The target was a DUF2141 domain-containing protein from Sphingomonadales.

Target sequence: MGFISVSGTRRAAPIWGLAALLSLTAASAPPPESGRPSIDVSISGLRNMNGQVLVCLTTNAKAFPDCSKDKASVKMAVKAVDAAHFRVAAPANGTYAIAVVHDENSNNKMDLAIFLPREGFGFSRNPTITVGAPSFKSASFAVTGDSEQAIRMKYML

Starting binder: SAEEYLRRLDIHRDYMLRNIRHYFSGRERRRYRRMFLRKWRRARYYVERYLYGGGSARAARDALADFRAYVRHFLRRTRRSFGWRFFDPD

Here is the predicted structure of the unmutated complex.
Amino acid sequence: MGFISVSGTRRAAPIWGLAALLSLTAASAPPPESGRPSIDVSISGLRNMNGQVLVCLTTNAKAFPDCSKDKASVKMAVKAVDAAHFRVAAPANGTYAIAVVHDENSNNKMDLAIFLPREGFGFSRNPTITVGAPSFKSASFAVTGDSEQAIRMKYML
Amino acid sequence: SAEEYLRRLDIHRDYMLRNIRHYFSGRERRRYRRMFLRKWRRARYYVERYLYGGGSARAARDALADFRAYVRHFLRRTRRSFGWRFFDPD
């Protein structure tokens, strides 16, 4: 009583088409739940737990690392106390770079003293920092599903 | 504190001197180094005098502004950007 296992097969669709589709889906892992790849980010080397970490995920080599010039970038803020590990959802597979700032006073920007960063910063792939921010190429990585990035914070001041 | 501000100003000098050595050589390096150090020494002098109570705040601000303007000029000439301004969420 309550079993309806009988009337679903009245469609004219060829059984071969259904069997082929079921074969393909049965052999494959199910698609990701969100449909978007996820990047596990871990941050090390914060000098204190004050304020927040501002995160920019972008594909835009011309704008990187300045997310204020990149309307398509993924932007988020994570409390410093929670920043040791967090996830960023990428809109699609692709080549990305991540920039982070330790925004110690939660004013939602990187503060400068005269012309150098007062606050910590970091980039995906941890490129060597010589003059200004690194190139997108030196920080970029492929996202082809779920992936990881370990970022070390740097402080000039 | 006055000491910390002056220390940061010295770090700014050292950073720029490394950049000048990295991107230039010969006569051009010497010219940039000389001009930069002139601007930096002037800024350091007036800032130190102000911080220790003997100098004009306006003179310190003006010397710092001139120093910053020279640094911006240097960065434009070298096709460098201080891309240190990250996103503004609002």

All structures and outcomes below were predicted by computation, not measured in a laboratory.

The first mutant combined R8I, in the binder's first helix, with P89D, in its tail. R8 had rested on target L157 near the like-charged R118, and P89 on target N108. The pair made for a better predicted binder, which became the incumbent, the design on which further mutants were built. I8 met target A113, while D89 had no lasting contact. Relief of charge repulsion may have helped, though neither mutation was tested alone.

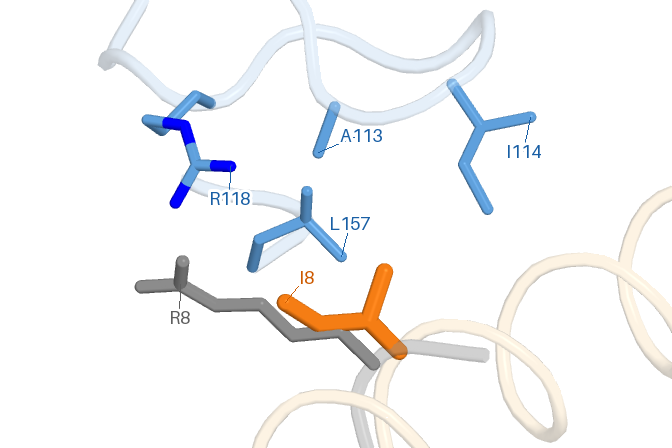
R8I, with the old side chain gray, the new one orange, and target A113, I114, R118 and L157 blue. Throughout, dashed lines are the polar contacts of just the one model drawn; the description keeps to bonds found in a majority of the models.

H12S and R85K came next. H12 had lain along target A113 to L116, hydrogen-bonding to that loop's backbone, while R85 grazed target D66. The mutant showed a gain in predicted affinity and became the incumbent. In a shifted pose, S12 touched only target F115 and L116, but the K85 backbone bonded to target D66, C67 and S68. These changes in the tail may have offset the lost histidine bonds.

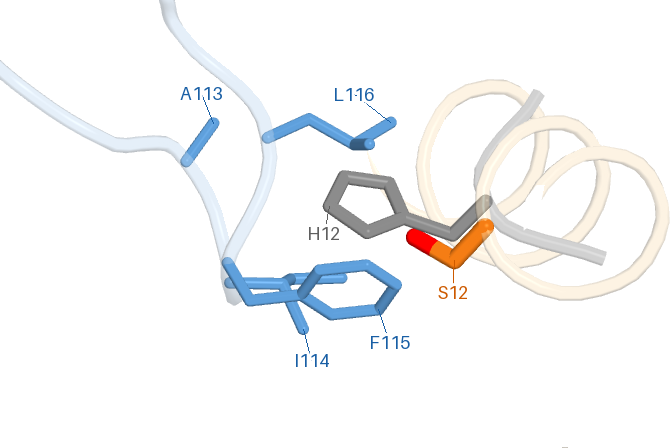
H12S beside target A113, I114, F115 and L116.

L75V, in the third helix, was paired with W84F, in the tail. L75 had brushed target F115, while W84 lay against target P65, V101, M110, F121, F123 and A133. The complex showed impaired binding in the model. V75 had no stable contact, and F84 lost target A133 and a backbone hydrogen bond to M110. The smaller ring probably filled this hydrophobic site less well, although L75V may have contributed.

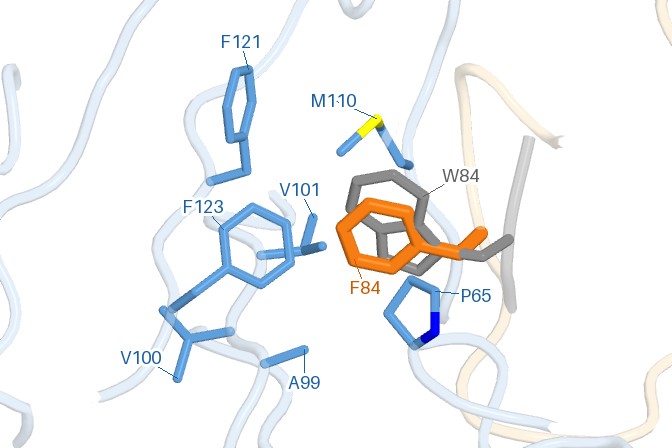
W84F among target P65, V101, M110, F121 and F123.

Y15R and F67G replaced aromatics in the first and third helices. Y15 had touched target F115, L116, V131 and M156 and bonded to the G132 backbone; F67 had covered target I114 and F115. The mutant was predicted to fall far short of the incumbent. It could not be placed reliably on the target, plausibly because so much hydrophobic surface was removed at once.

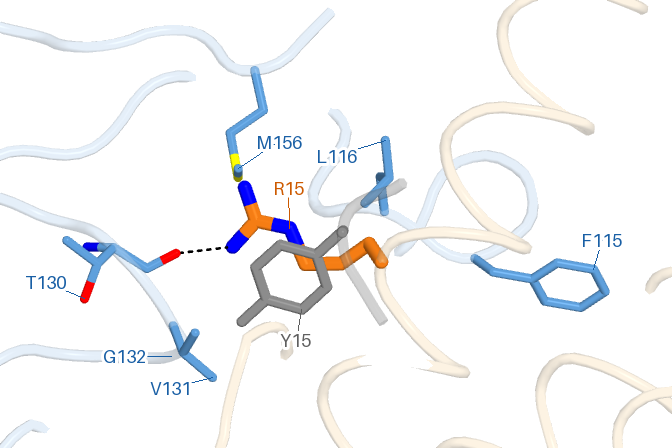
Y15R with target F115, L116, V131, G132 and M156.

W84V alone replaced the tryptophan lying against target V101, M110, F121, F123 and their neighbors. It made for a worse predicted binder. V84 reached only target P65, suggesting that a short, branched side chain could not span the site.

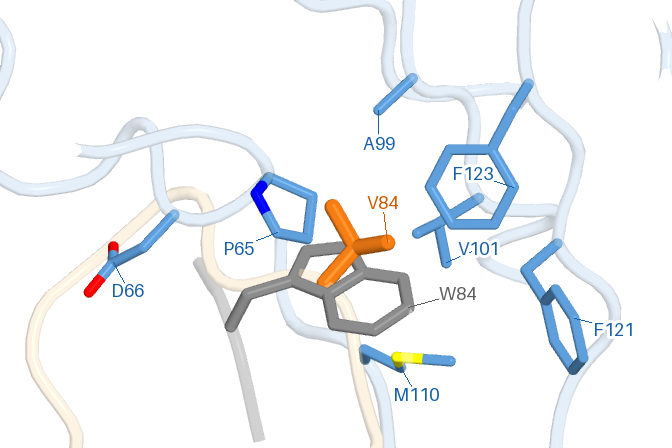
W84V among target P65, V101, M110, F121 and F123.

R80H altered a tail residue that had hydrogen-bonded to the backbone of target A133. Predicted affinity was essentially unchanged, and the incumbent stayed. H80 leaned on target V131 instead, perhaps trading one modest contact for another.

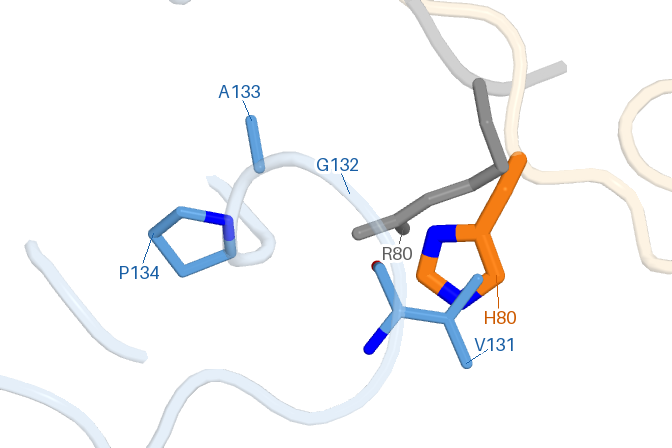
R80H near target V131, G132, A133 and P134.

Y15F removed the hydroxyl from a residue that had bonded to the backbone of target G132 amid hydrophobic neighbors. The complex showed improved binding in the model, and the mutation was carried forward. F15 touched target F115, L116, V131, G132 and M156. The pose shifted, letting binder R18 and F82 bond to the backbone of target T130 and A133, respectively. A wholly nonpolar ring apparently suited this patch better.

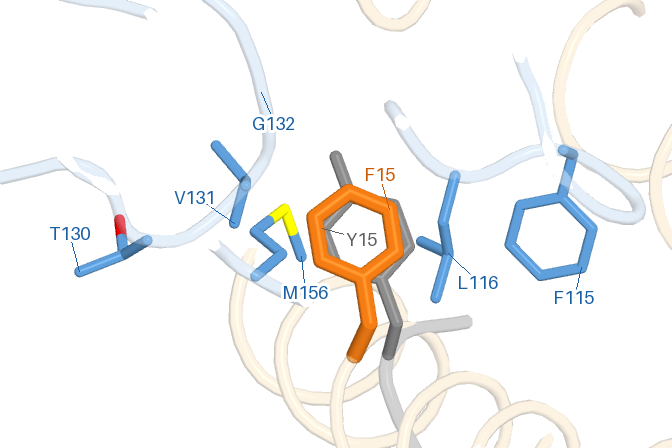
Y15F among target F115, L116, V131, G132 and M156.

F15R then put a charged side chain where the ring had met target F115, L116, V131, G132 and M156. The mutant was predicted to underperform the incumbent by a wide margin. In an altered pose, R15 retained only target L116 and M156 and lay near K154. Poorer packing and repulsion between positive charges were the likely causes.

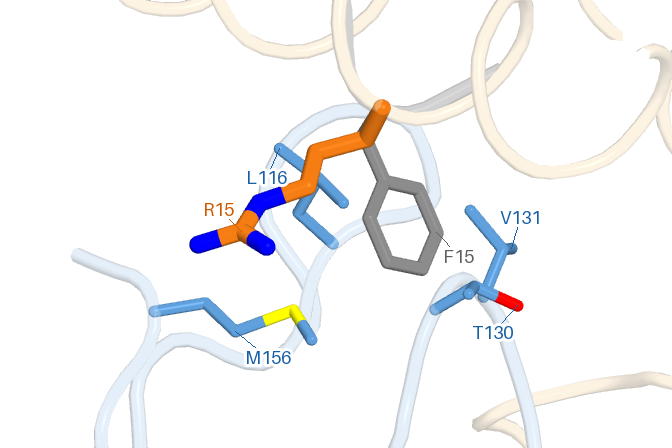
F15R near target L116, T130, V131 and M156, with the old binder laid onto the new pose.

F15Y was combined with K85N. F15 had occupied the patch between target F115 and M156, while K85 by now only skimmed target D66. Together they made for a worse predicted binder. The pose moved and Y15 kept only target M156, although the N85 backbone bonded to target D66, C67 and S68. Lost ring packing may have outweighed those bonds.

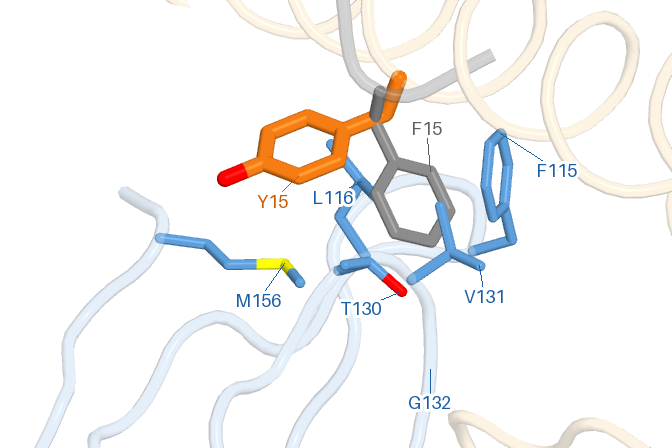
F15Y with target F115, L116, V131, G132 and M156.

N19D and F86L changed the first helix and the tail. N19 had touched target V131; F86 had nestled among target P65, A99, V101, F121 and F123, with a backbone bond to C67. The mutant showed a large loss of predicted affinity. D19 bonded to the backbone of target V131, but L86 held only target A99 and V101, and binder F15 slipped off target F115, L116 and G132. Both aromatic sites seemed disturbed, with neither mutation separately accountable.

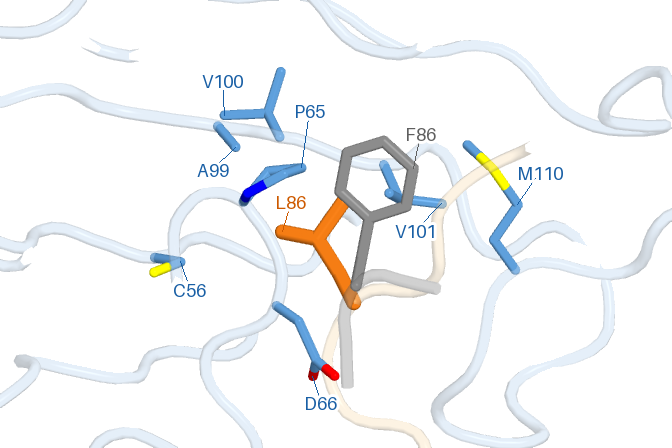
F86L near target P65, A99, V100 and V101.

K85H changed only the lysine that skimmed target D66. Modelled binding was impaired. H85 made glancing contacts with target D66, S68 and L112, while binder F15 lost target G132 and binder R18 lost its bond to target T130. The local contacts offered no clear explanation.

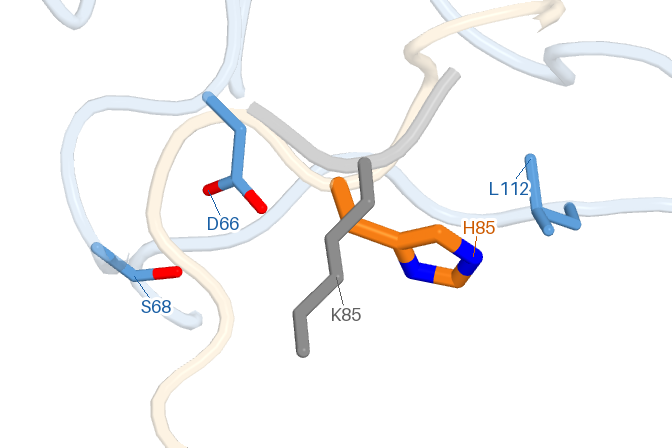
K85H beside target D66, S68 and L112.

F15W enlarged the ring seated against target F115, L116, V131, G132 and M156. With it in place, the binder was predicted to trail the incumbent. The pose shifted, leaving W15 on target L116 and M156 alone. The indole was probably too bulky to sit as phenylalanine had.

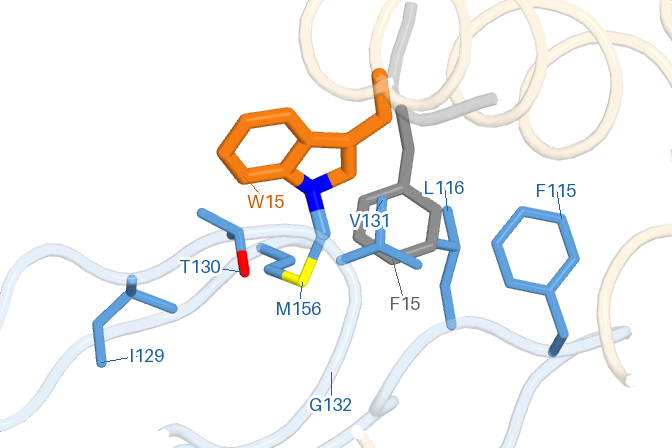
F15W with target F115, L116, V131, G132 and M156.

I11R came with K85G. I11, in the first helix, had rested against target L116 and L157, and K85 had scarcely reached target D66. The pair made for a far worse predicted binder. In a changed pose, R11 kept target L157 and bonded to the M156 backbone but lost L116; G85 made backbone bonds to target D66, C67 and S68. Charge on a nonpolar surface, a more flexible tail, or both could have been responsible.

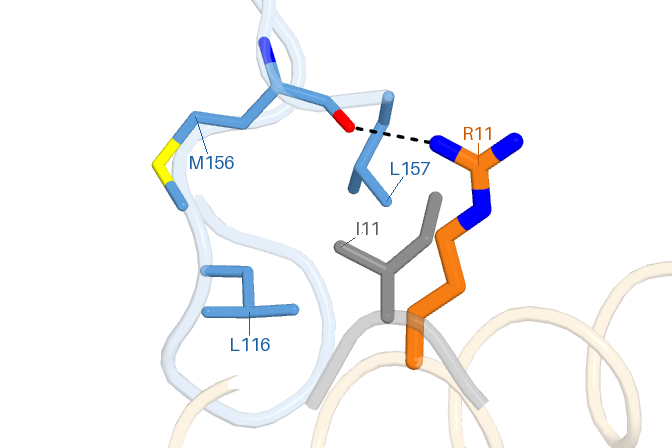
I11R beside target L116, M156 and L157.

V71L lengthened a third-helix side chain that touched target F115. Relative to the incumbent, the mutant lost predicted affinity. L71 still met target F115, but binder F67 no longer did, so leucine may have crowded its neighbor. A new salt bridge from binder E4 to target R118 apparently did not compensate.

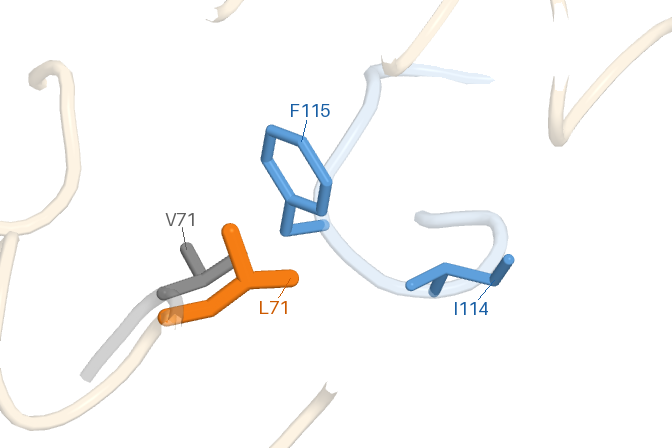
V71L next to target I114 and F115.

S12H restored the starting residue where serine had touched only target F115. The complex showed improved binding in the model, and this mutant became the incumbent. H12 contacted target A113 through L116, as well as L157, and hydrogen-bonded to the backbone of A113, F115 and L116. Imidazole likely suited this loop by offering both a flat face and polar nitrogens. The earlier gain with H12S thus probably owed more to R85K, though the background differed.

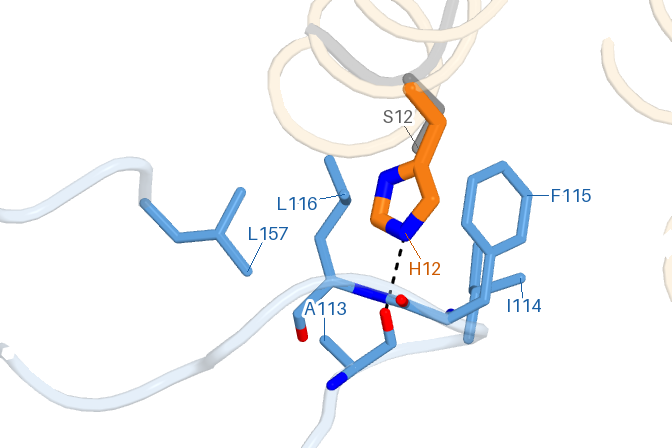
S12H against target A113, I114, F115, L116 and L157.

G83Y added a large side chain where the tail had passed lightly over target P65 and A133. The mutant was predicted to fall well below the incumbent, a large setback. Y83 met target L112, while binder H12, F15 and R18 lost contact with target L157, G132 and T130, respectively. Glycine's small size or backbone freedom may have been needed to seat the tail.

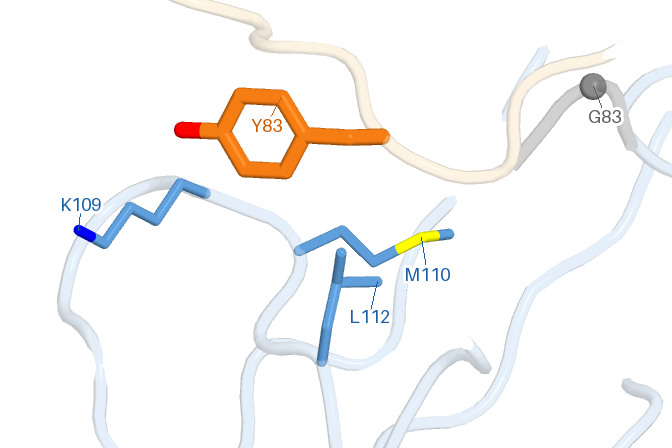
G83Y near target K109, M110 and L112, with the old binder laid onto the new pose.

F67S exchanged the ring covering target I114 and F115 for a small polar group. It made for a far worse predicted binder, with no dependable placement on the target. As the mutant containing F67G had behaved likewise, this ring was probably a main hydrophobic anchor.

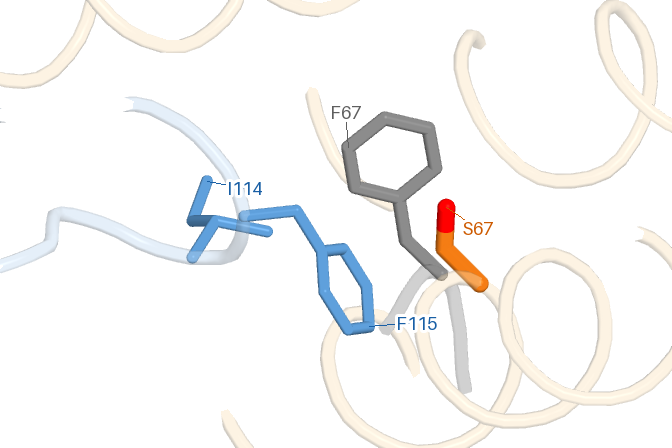
F67S with target I114 and F115.

F15Y and K85N were applied to the incumbent carrying H12. F15 had contacted target F115, L116, V131, G132 and M156, and K85 had grazed target P65 and D66. The mutant showed a large loss of predicted affinity. Y15 bonded to the backbone of target G132 but lost V131, N85 only brushed target D66 and L112, and binder R18 and N19 lost their bonds to target T130 and V131. The hydroxyl may have unsettled the helix against that loop, although K85N could have shared the cost.

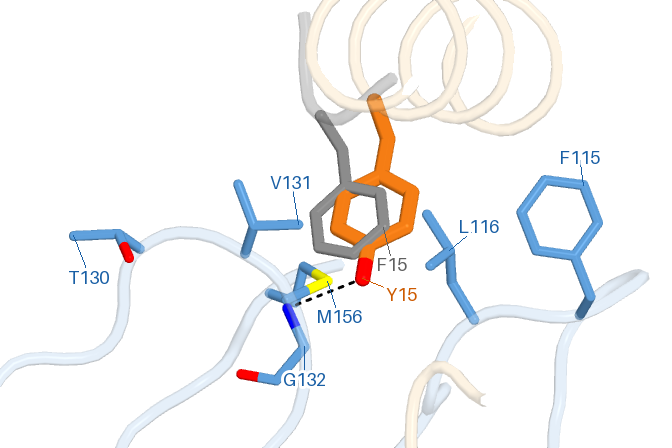
F15Y among target F115, L116, T130, V131, G132 and M156.

The best design overall carried R8I, Y15F, R85K and P89D, with histidine back at position 12, and was predicted to bind far better than the start, through a confidently modelled interface.

Final binder: SAEEYLRILDIHRDFMLRNIRHYFSGRERRRYRRMFLRKWRRARYYVERYLYGGGSARAARDALADFRAYVRHFLRRTRRSFGWKFFDDD

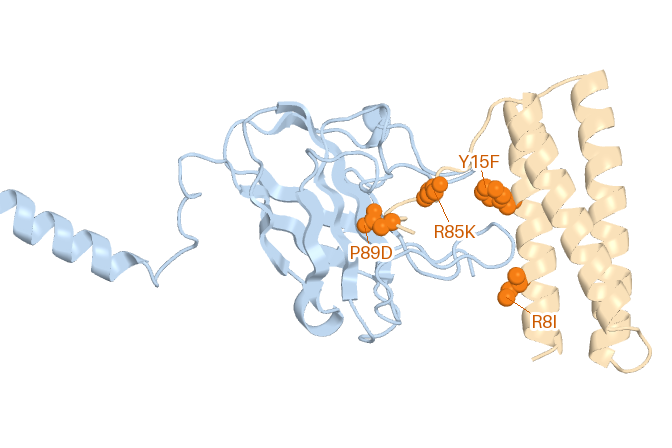
The final complex, with the target pale blue, the binder pale orange, and side chains differing from the start as orange spheres.

The predictions favored a binder that enclosed the target's I114 to L116 loop with two helices and laid an aromatic tail across the strands bearing target V101, F121 and F123. On the binder's helices, that meant histidine at 12 to engage the loop's backbone, phenylalanine at 15 and 67, valine rather than leucine at 71, and probably nonpolar residues at 8 and 11. In the tail, it meant glycine at 83, tryptophan at 84, lysine at 85 and, on evidence from a double mutant, phenylalanine at 86. The predictions disfavored positive charge against the hydrophobic patch, a hydroxylated or larger ring at 15, bulk at 83, and smaller replacements for the aromatic anchors. New hydrogen bonds seldom made up for lost hydrophobic fit.